# Reading a minibinder interface on a nitrogen regulatory protein

The target, a nitrogen regulatory protein from Gammaproteobacteria: MQLREVLTLDCTKSAVQCSSKKRALEIISEVAAQHTGQNATSLFQCMLSREKVGSTGIGNGIAIPHARMADNESAVAVLLQCEHPIDFDAIDNRPVDLLFALLVPEAQCKEHLQTLASMAERLKDKKVLKQLRSAHTDQELYNIMVVNEQDK

The starting design, an 88-residue minibinder: GVEAEARVVDRLFRRAMRFLAEAPPAAVFESALFIMDFIGRWLLLDDHRSQGDRDGMRRTVRIIRDFLRESAKTDPVARDLYRAFRAN

The two are predicted to dock like this:
Amino acid sequence: MQLREVLTLDCTKSAVQCSSKKRALEIISEVAAQHTGQNATSLFQCMLSREKVGSTGIGNGIAIPHARMADNESAVAVLLQCEHPIDFDAIDNRPVDLLFALLVPEAQCKEHLQTLASMAERLKDKKVLKQLRSAHTDQELYNIMVVNEQDK
Amino acid sequence: GVEAEARVVDRLFRRAMRFLAEAPPAAVFESALFIMDFIGRWLLLDDHRSQGDRDGMRRTVRIIRDFLRESAKTDPVARDLYRAFRAN
Repeated sequence: MQLREVLTLDCTKSAVQCSSKKRALEIISEVAAQHTGQNATSLFQCMLSREKVGSTGIGNGIAIPHARMADNESAVAVLLQCEHPIDFDAIDNRPVDLLFALLVPEAQCKEHLQTLASMAERLKDKKVLKQLRSAHTDQELYNIMVVNEQDK
Repeated sequence: GVEAEARVVDRLFRRAMRFLAEAPPAAVFESALFIMDFIGRWLLLDDHRSQGDRDGMRRTVRIIRDFLRESAKTDPVARDLYRAFRAN
């Protein structure tokens, strides 16, 4: 499964204005709800519950908010590029400006986890990270994330 | 050295990816949160390695070890990875 099959343009937001972890998770939930038709409050609670066990900020300004969803819900990925880095209690104690969220039900979990692993390998490329942080539009951010997938 | 430990973690990442490819969907779902958390930590380790940040690598290997040990109490994939980590 390729990134373009998981991440959609309407779930890719550049230059997001938010000032807190909670607000970031709220925005992710609203974007995911608009895309899937699912309940935004329910999606938020799933991610918040996971976040309270331990931060999903993995370092280098990146967070990967995630949660398992109930059966019969659609999987969704959301990419946010924040205009300003926010406190996220990340493992390396640095603020976060890139968030790649993944919410998965059991039926779609295997495929989406494989895609997450592929995305993580792509984020090893510092040129990709610099481009993601410099994107000015949702379309530009989306293209950076999915365009070079075919070159692997 | 820390470079050798990082290579062990890379092997664990490949072992987890093999589990994703081969295991039944229900088993993958049971370990989904662990696998996502492990992928994130592997990415952090690789980031420090690519920058030549040996102290960051040491801290991250320590974080990964503790994470595997704690996760192994409840997650069978974490248990498998932790046993493999300790064998090296």

The site on the target includes a helical stretch bearing Lys110, Leu113, Ala117, Ala120 and Lys124. Around it lie helical Arg50, strand residues His66 and Arg68, and loops carrying Asn60 and Ile91. The binder meets this surface mainly through helix 2, assisted by helices 1 and 3.

All structures and binding effects here are computed, not measured. Each trial makes a substitution in the reference, the best design so far, which is initially the starting design.

## 1. W42Y

Problem: Binder Trp42, on helix 2, rests against target Ala120, Glu121 and Lys124. Does W42Y show enhanced predicted affinity over the reference?

Solution: No, it is diminished. The variant cannot be placed reliably on the target, so we can only infer that the smaller ring covers this patch less well.

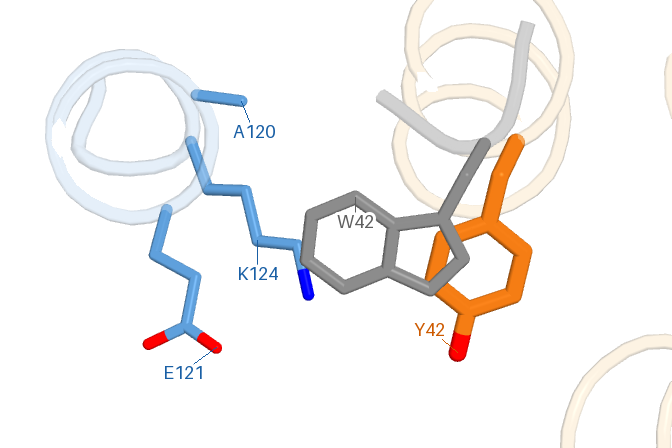
W42Y beside target Ala120, Glu121 and Lys124, with the old side chain gray, the new one orange and target residues blue. The close-ups each come from a single predicted structure, whose polar contacts are dashed; the text follows the consensus of the predictions, so the two can differ.

## 2. D37M

Problem: Binder Asp37, on helix 2, forms a salt bridge with target Arg50 and a hydrogen bond to His66. We need a binder at least as good as the reference. Does D37M clear that bar?

Solution: No, it is predicted to fall far short. No dependable bound structure emerges, plausibly because methionine cannot pair with the arginine's charge.

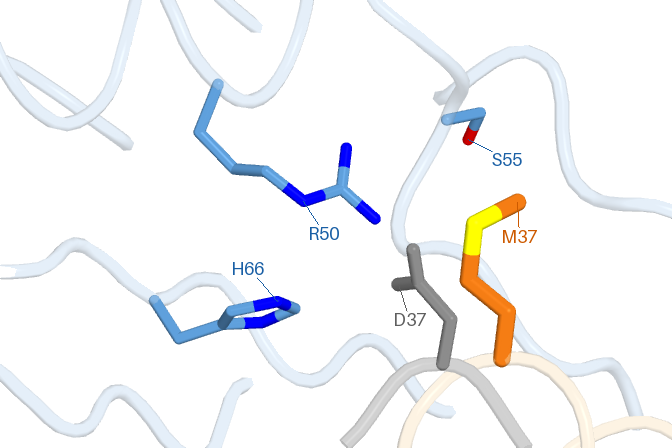
D37M with target Arg50, Ser55 and His66.

## 3. L33T

Problem: Binder Leu33, on helix 2, lies against target His66, Ala67 and Arg68. How does L33T alter recognition of the target?

Solution: Predicted recognition is essentially unchanged, and leucine stays. Threonine touches target Arg50 instead, while binder Asp37 loses its bond to target His66 and binder Leu44 reaches target Asp92. These shifts may offset one another.

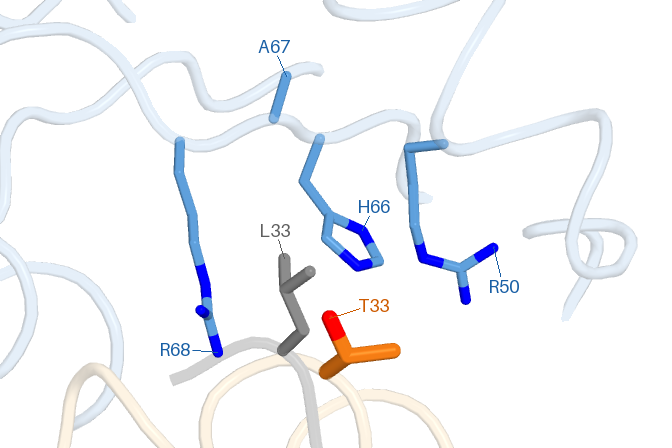
L33T with target Arg50, His66, Ala67 and Arg68.

## 4. M36E

Problem: Binder Met36, on helix 2, nestles against target His66, Leu113 and Leu116. Should we expect M36E to leave binding intact, or change it?

Solution: Expect a change for the better, making this the reference. Glutamate keeps those contacts and adds a salt bridge with target Arg50 and hydrogen bonds to His66 and His112. Contacts shift elsewhere too, but the likely gain is a carboxylate satisfying polar partners that methionine cannot.

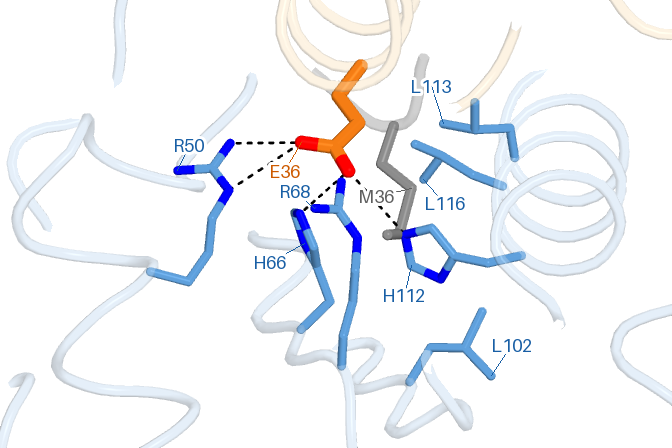
M36E with target Arg50, His66, His112, Leu113 and Leu116.

## 5. L33R

Problem: Binder Leu33 now leans on target Arg50. Does L33R enhance binding?

Solution: No, it reduces predicted binding. The new arginine contacts target Val53 rather than Arg50. Since neutral threonine is tolerated in the starting design, the trouble is probably a long, positive side chain near the target's own arginine.

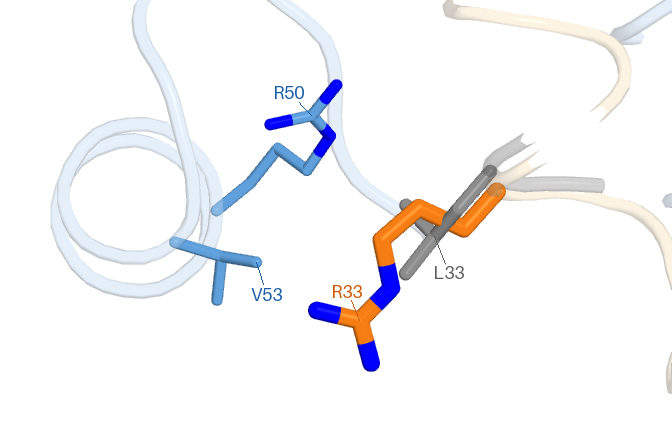
L33R with target Arg50 and Val53.

## 6. L44Y

Problem: Binder Leu44, on helix 2, touches Ile91 in a target loop. Does L44Y show enhanced affinity over the reference?

Solution: No, predicted affinity is greatly diminished. Tyrosine reaches target Gly59, Ile91 and Asp92, but binder Phe13, Trp42 and Ser50 lose contact with target Glu121, Ala120 and Lys126, respectively. The bulky ring may lever the binder away from the target's helical surface.

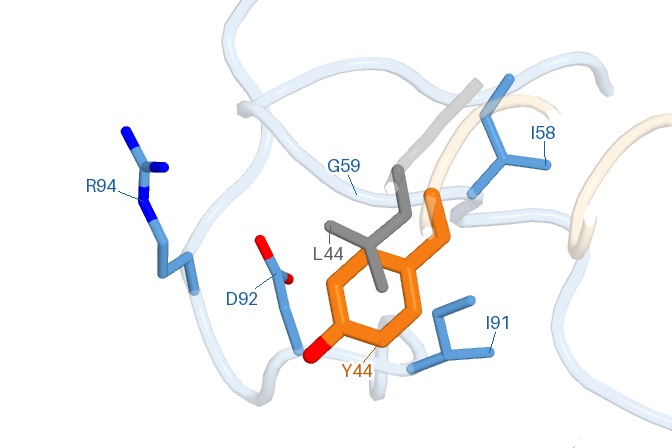
L44Y with target Gly59, Ile91 and Asp92.

## 7. E36L

Problem: Binder Glu36 pairs with target Arg50, hydrogen-bonds to His66 and His112, and touches Leu113 and Leu116. Does E36L at least match the reference?

Solution: No, its predicted binding falls far short. Leucine still fits against target His66, Leu113 and Leu116, but the salt bridge and hydrogen bonds vanish. Both methionine and leucine trail glutamate, suggesting that nonpolar contact alone serves this pocket poorly.

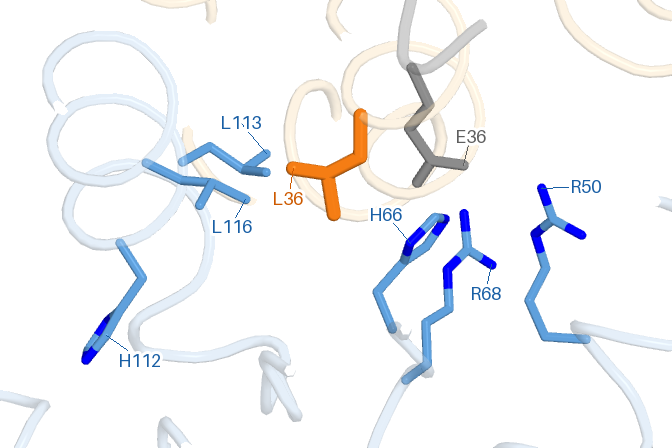
E36L with target Arg50, His66, His112, Leu113 and Leu116.

## 8. L20V

Problem: Binder Leu20, on helix 1, contacts target Leu113 and Gln114. How does L20V alter recognition?

Solution: Predicted recognition improves, and the substitution is carried forward. Valine touches target Leu113 and Lys110, and its backbone hydrogen-bonds to that lysine. Binder Met17 also gains target Gln114, and binder Pro25 gains target Lys110. A shorter side chain may let this end of the binder settle closer.

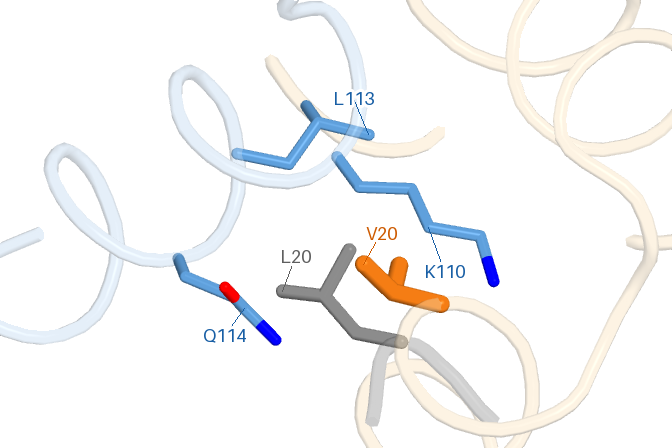
L20V with target Lys110, Leu113 and Gln114.

## 9. D47I

Problem: Binder Asp47, on helix 2, hydrogen-bonds to target Asn60 and forms a salt bridge with Lys126. Should we expect D47I to leave binding intact, or change it?

Solution: Predicted binding changes for the better, giving a new reference. Isoleucine gives up those polar bonds and lies against target Asn60 and Leu129, while binder Leu44 gains target Gly59. Covering nonpolar surface is probably worth more here than polar bonds that compete with water.

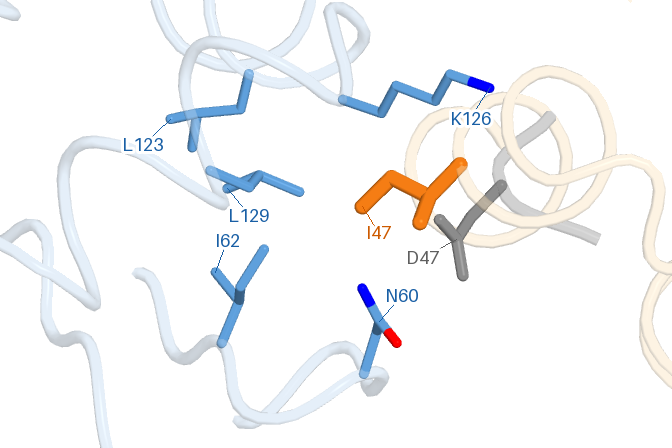
D47I with target Asn60, Lys126 and Leu129.

## 10. V20A

Problem: Binder Val20 touches target Lys110 and Leu113, with a backbone hydrogen bond to the lysine. Does V20A enhance binding?

Solution: No, it reduces modelled binding. Alanine keeps only target Leu113, and binder Met17 loses target Gln114. With leucine also behind valine, this position seems to suit an intermediate size.

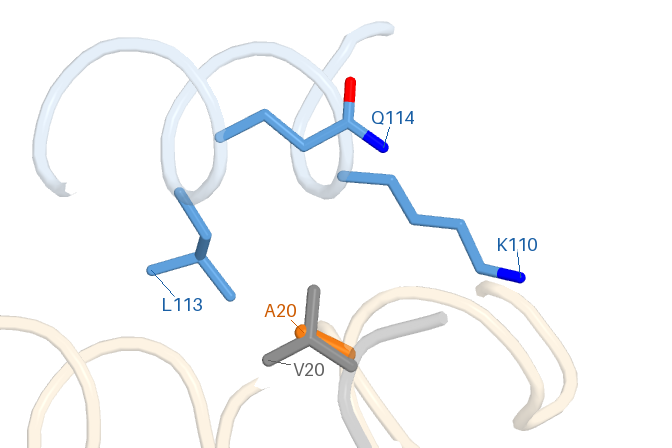
V20A with target Lys110, Leu113 and Gln114.

## 11. S50Q

Problem: Binder Ser50, on helix 2, hydrogen-bonds to the backbone of target Lys124. Does S50Q show enhanced affinity over the reference?

Solution: No, predicted affinity is comparable, so serine stays. Glutamine bonds to the same backbone, which suggests that either polar side chain can do the job.

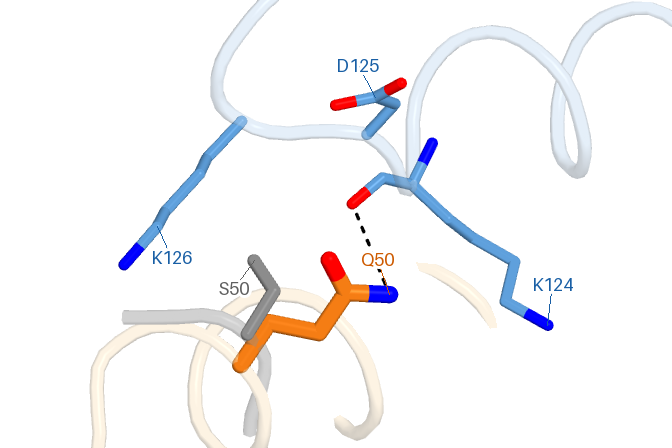
S50Q with target Lys124, Asp125 and Lys126.

## 12. L43F

Problem: Binder Leu43, on helix 2, sits among target Ile58, Ala120, Leu123 and Lys124. With the reference as our bar, does L43F clear it?

Solution: No, it is predicted to fall short. Phenylalanine keeps these partners and adds target Ile62, but binder Leu44 loses target Gly59 and binder Ile47 loses target Leu129. The ring may overfill the hollow at its neighbours' expense.

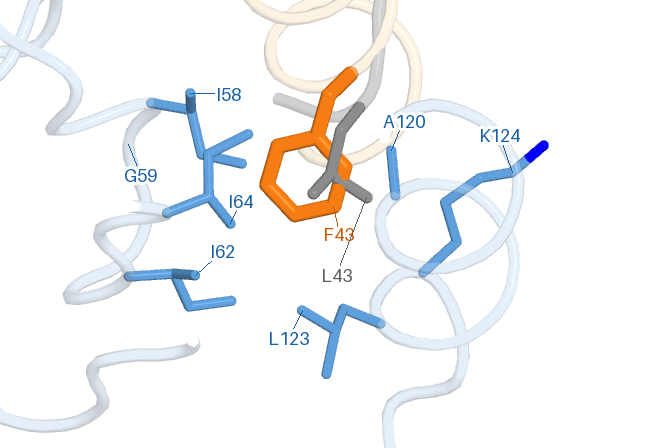
L43F with target Ile58, Ile62, Ala120, Leu123 and Lys124.

## 13. I63Q

Problem: Binder Ile63, on helix 3, grazes target Ile91. How does I63Q alter recognition?

Solution: Predicted recognition worsens. Glutamine finds no lasting partner on the target, and binder Glu36 and Ile47 lose target Leu113 and Leu129, respectively. So faint a direct contact hardly explains the result; isoleucine may help brace the binder's own helices.

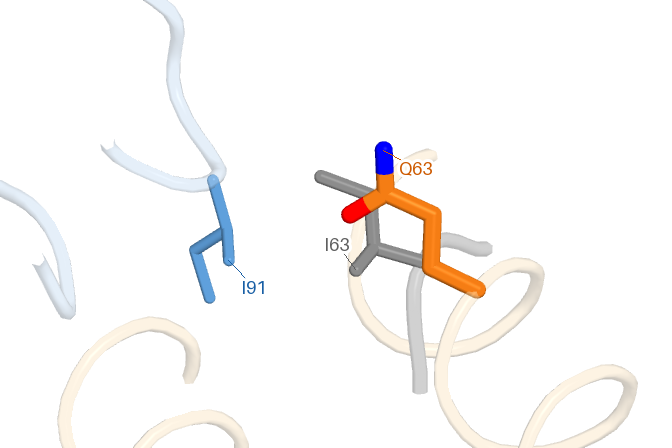
I63Q with target Ile91.

## 14. E22Y

Problem: Binder Glu22, at the end of helix 1, brushes target Lys110. Should we expect E22Y to leave binding intact, or change it?

Solution: Expect it to stay intact, and the reference stands. Tyrosine's contact with the lysine is just as marginal, so the position is probably too peripheral for this exchange to matter.

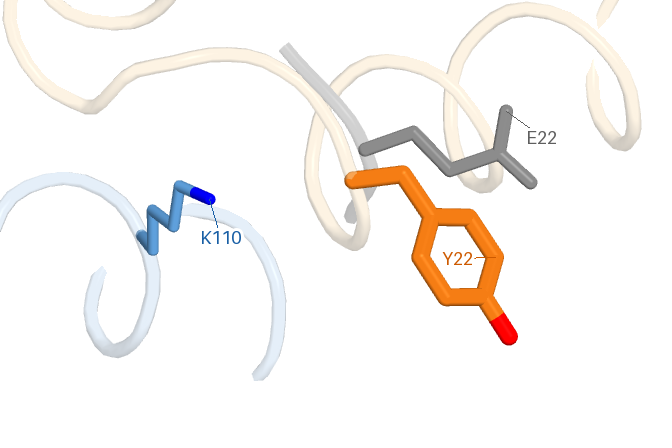
E22Y with target Lys110.

## 15. P25D

Problem: Binder Pro25, near the start of helix 2, rests on target Lys110. Does P25D enhance binding?

Solution: No, computed binding is about the same, and proline stays. Aspartate forms a salt bridge with the lysine, but binder Ala21 loses its backbone hydrogen bond to it, and binder Arg59 comes near the like-charged target Arg94. Gain and cost may cancel.

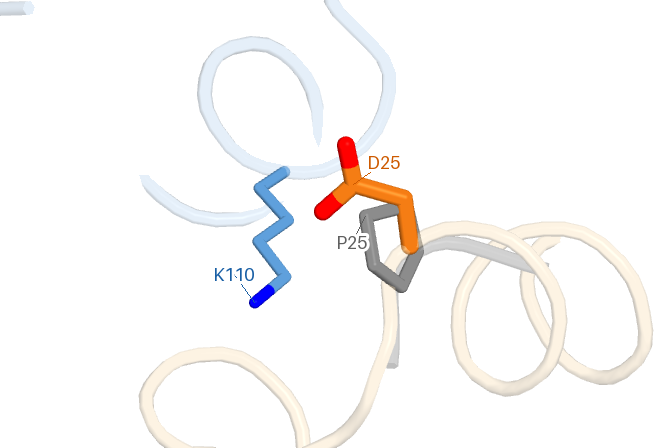
P25D with target Lys110.

## 16. M17Q

Problem: Binder Met17, on helix 1, lies across target Gln114 and Ala117. Does M17Q show enhanced affinity over the reference?

Solution: No, predicted affinity drops sharply. Glutamine only skims target Ala117 and Glu121. Its amide, which is costly to remove from water, is probably a poor replacement for methionine as a cover for the alanine.

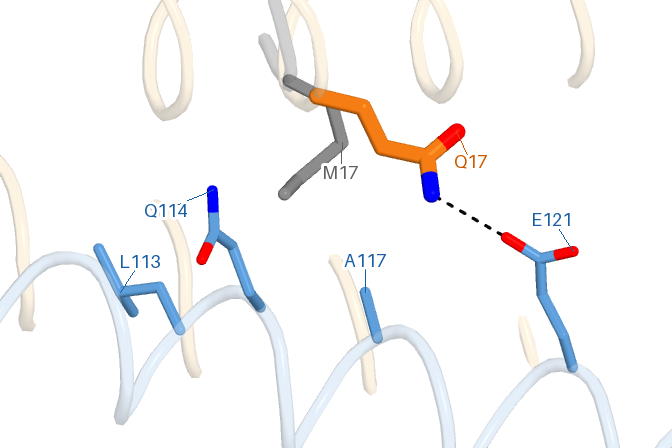
M17Q with target Gln114, Ala117 and Glu121.

## 17. F13Q

Problem: Binder Phe13, on helix 1, also contacts target Ala117. Is F13Q at least as good as the reference?

Solution: Yes, it is predicted to match the reference, though it does not replace it. Glutamine scarcely reaches the alanine, while binder Asp46 gains a salt bridge with target Lys124. Either the ring contributes little or that bridge may compensate.

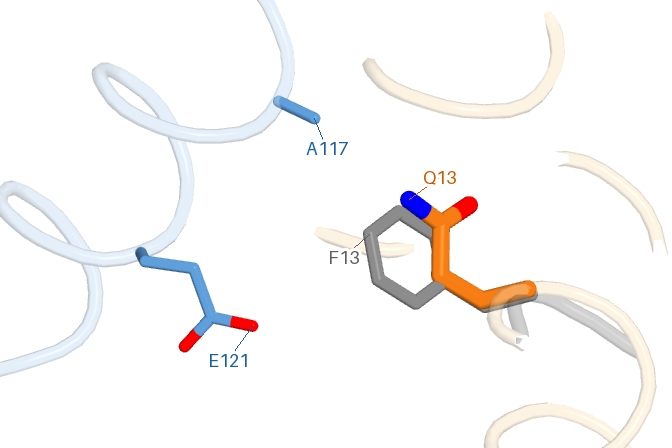
F13Q with target Ala117 and Glu121.

## 18. V28I

Problem: Binder Val28, on helix 2, presses against target Lys110. How does V28I alter recognition?

Solution: Modelled recognition is much the same, and valine stays. Isoleucine still meets the lysine, although binder Ala23 and Pro25 lose their contacts with it and binder Phe29 loses target Cys109. The contacts do not explain why these losses cost so little.

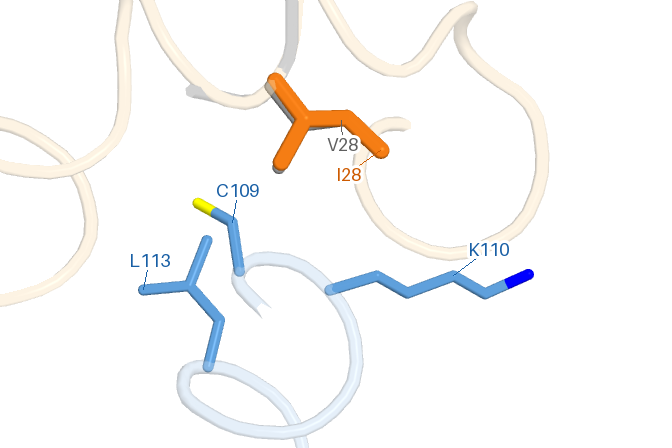
V28I with target Cys109, Lys110 and Leu113.

## 19. F29E

Problem: Binder Phe29, on helix 2, lies against target Arg68, Glu106 and Cys109. Should we expect F29E to leave binding intact, or change it?

Solution: Expect a change for the better, and the substitution is kept. Glutamate retains target Cys109 and forms a salt bridge with Arg68, while binder Glu36 gives up a bridge to that arginine. Supplying separate acidic partners for target Arg68 and Arg50 may suit this basic patch better.

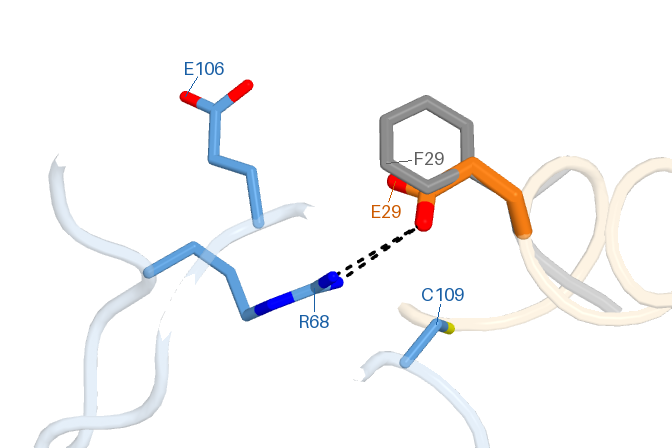
F29E with target Arg68, Glu106 and Cys109.

## What this target wants

The best design carries M36E+L20V+D47I+F29E and is predicted to bind far better than the start, with a confidently modelled interface.

Its sequence: GVEAEARVVDRLFRRAMRFVAEAPPAAVEESALFIEDFIGRWLLLDIHRSQGDRDGMRRTVRIIRDFLRESAKTDPVARDLYRAFRAN

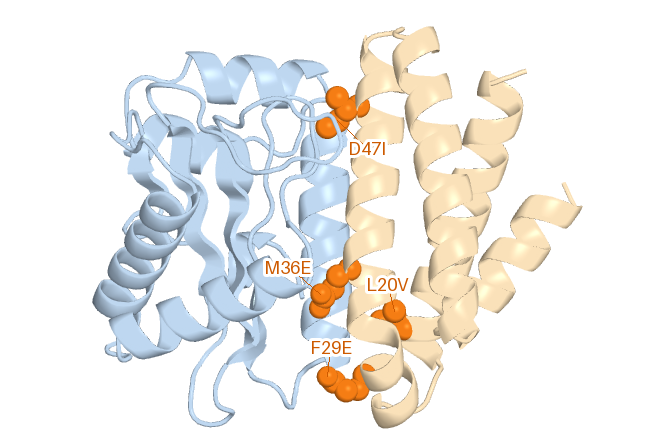
The whole final complex, with the target pale blue, the binder pale orange and side chains that differ from the start as orange spheres.

The predictions favor acidic side chains where binder helix 2 faces the target's arginines and histidines. Binder Glu29 pairs with target Arg68, binder Glu36 and Asp37 pair with target Arg50, and Glu36 also bonds to target His66 and His112.

Elsewhere they favor nonpolar side chains of fitting size. On the binder, that means Trp42, Leu43, Leu44 and Ile47 further along helix 2, Ile63 on helix 3, and Met17 and Val20 on helix 1, where the nearby backbone holds target Lys110. Binder positions 13, 22, 25, 28 and 50 tolerate the substitutions tried.

The predictions disfavor nonpolar replacements at binder positions 36 and 37, positive charge at 33, and glutamine at 17 or 63. They also argue against shrinking Trp42 or Val20, and against aromatic rings at 43 or 44, where extra local contact comes with losses elsewhere in the interface.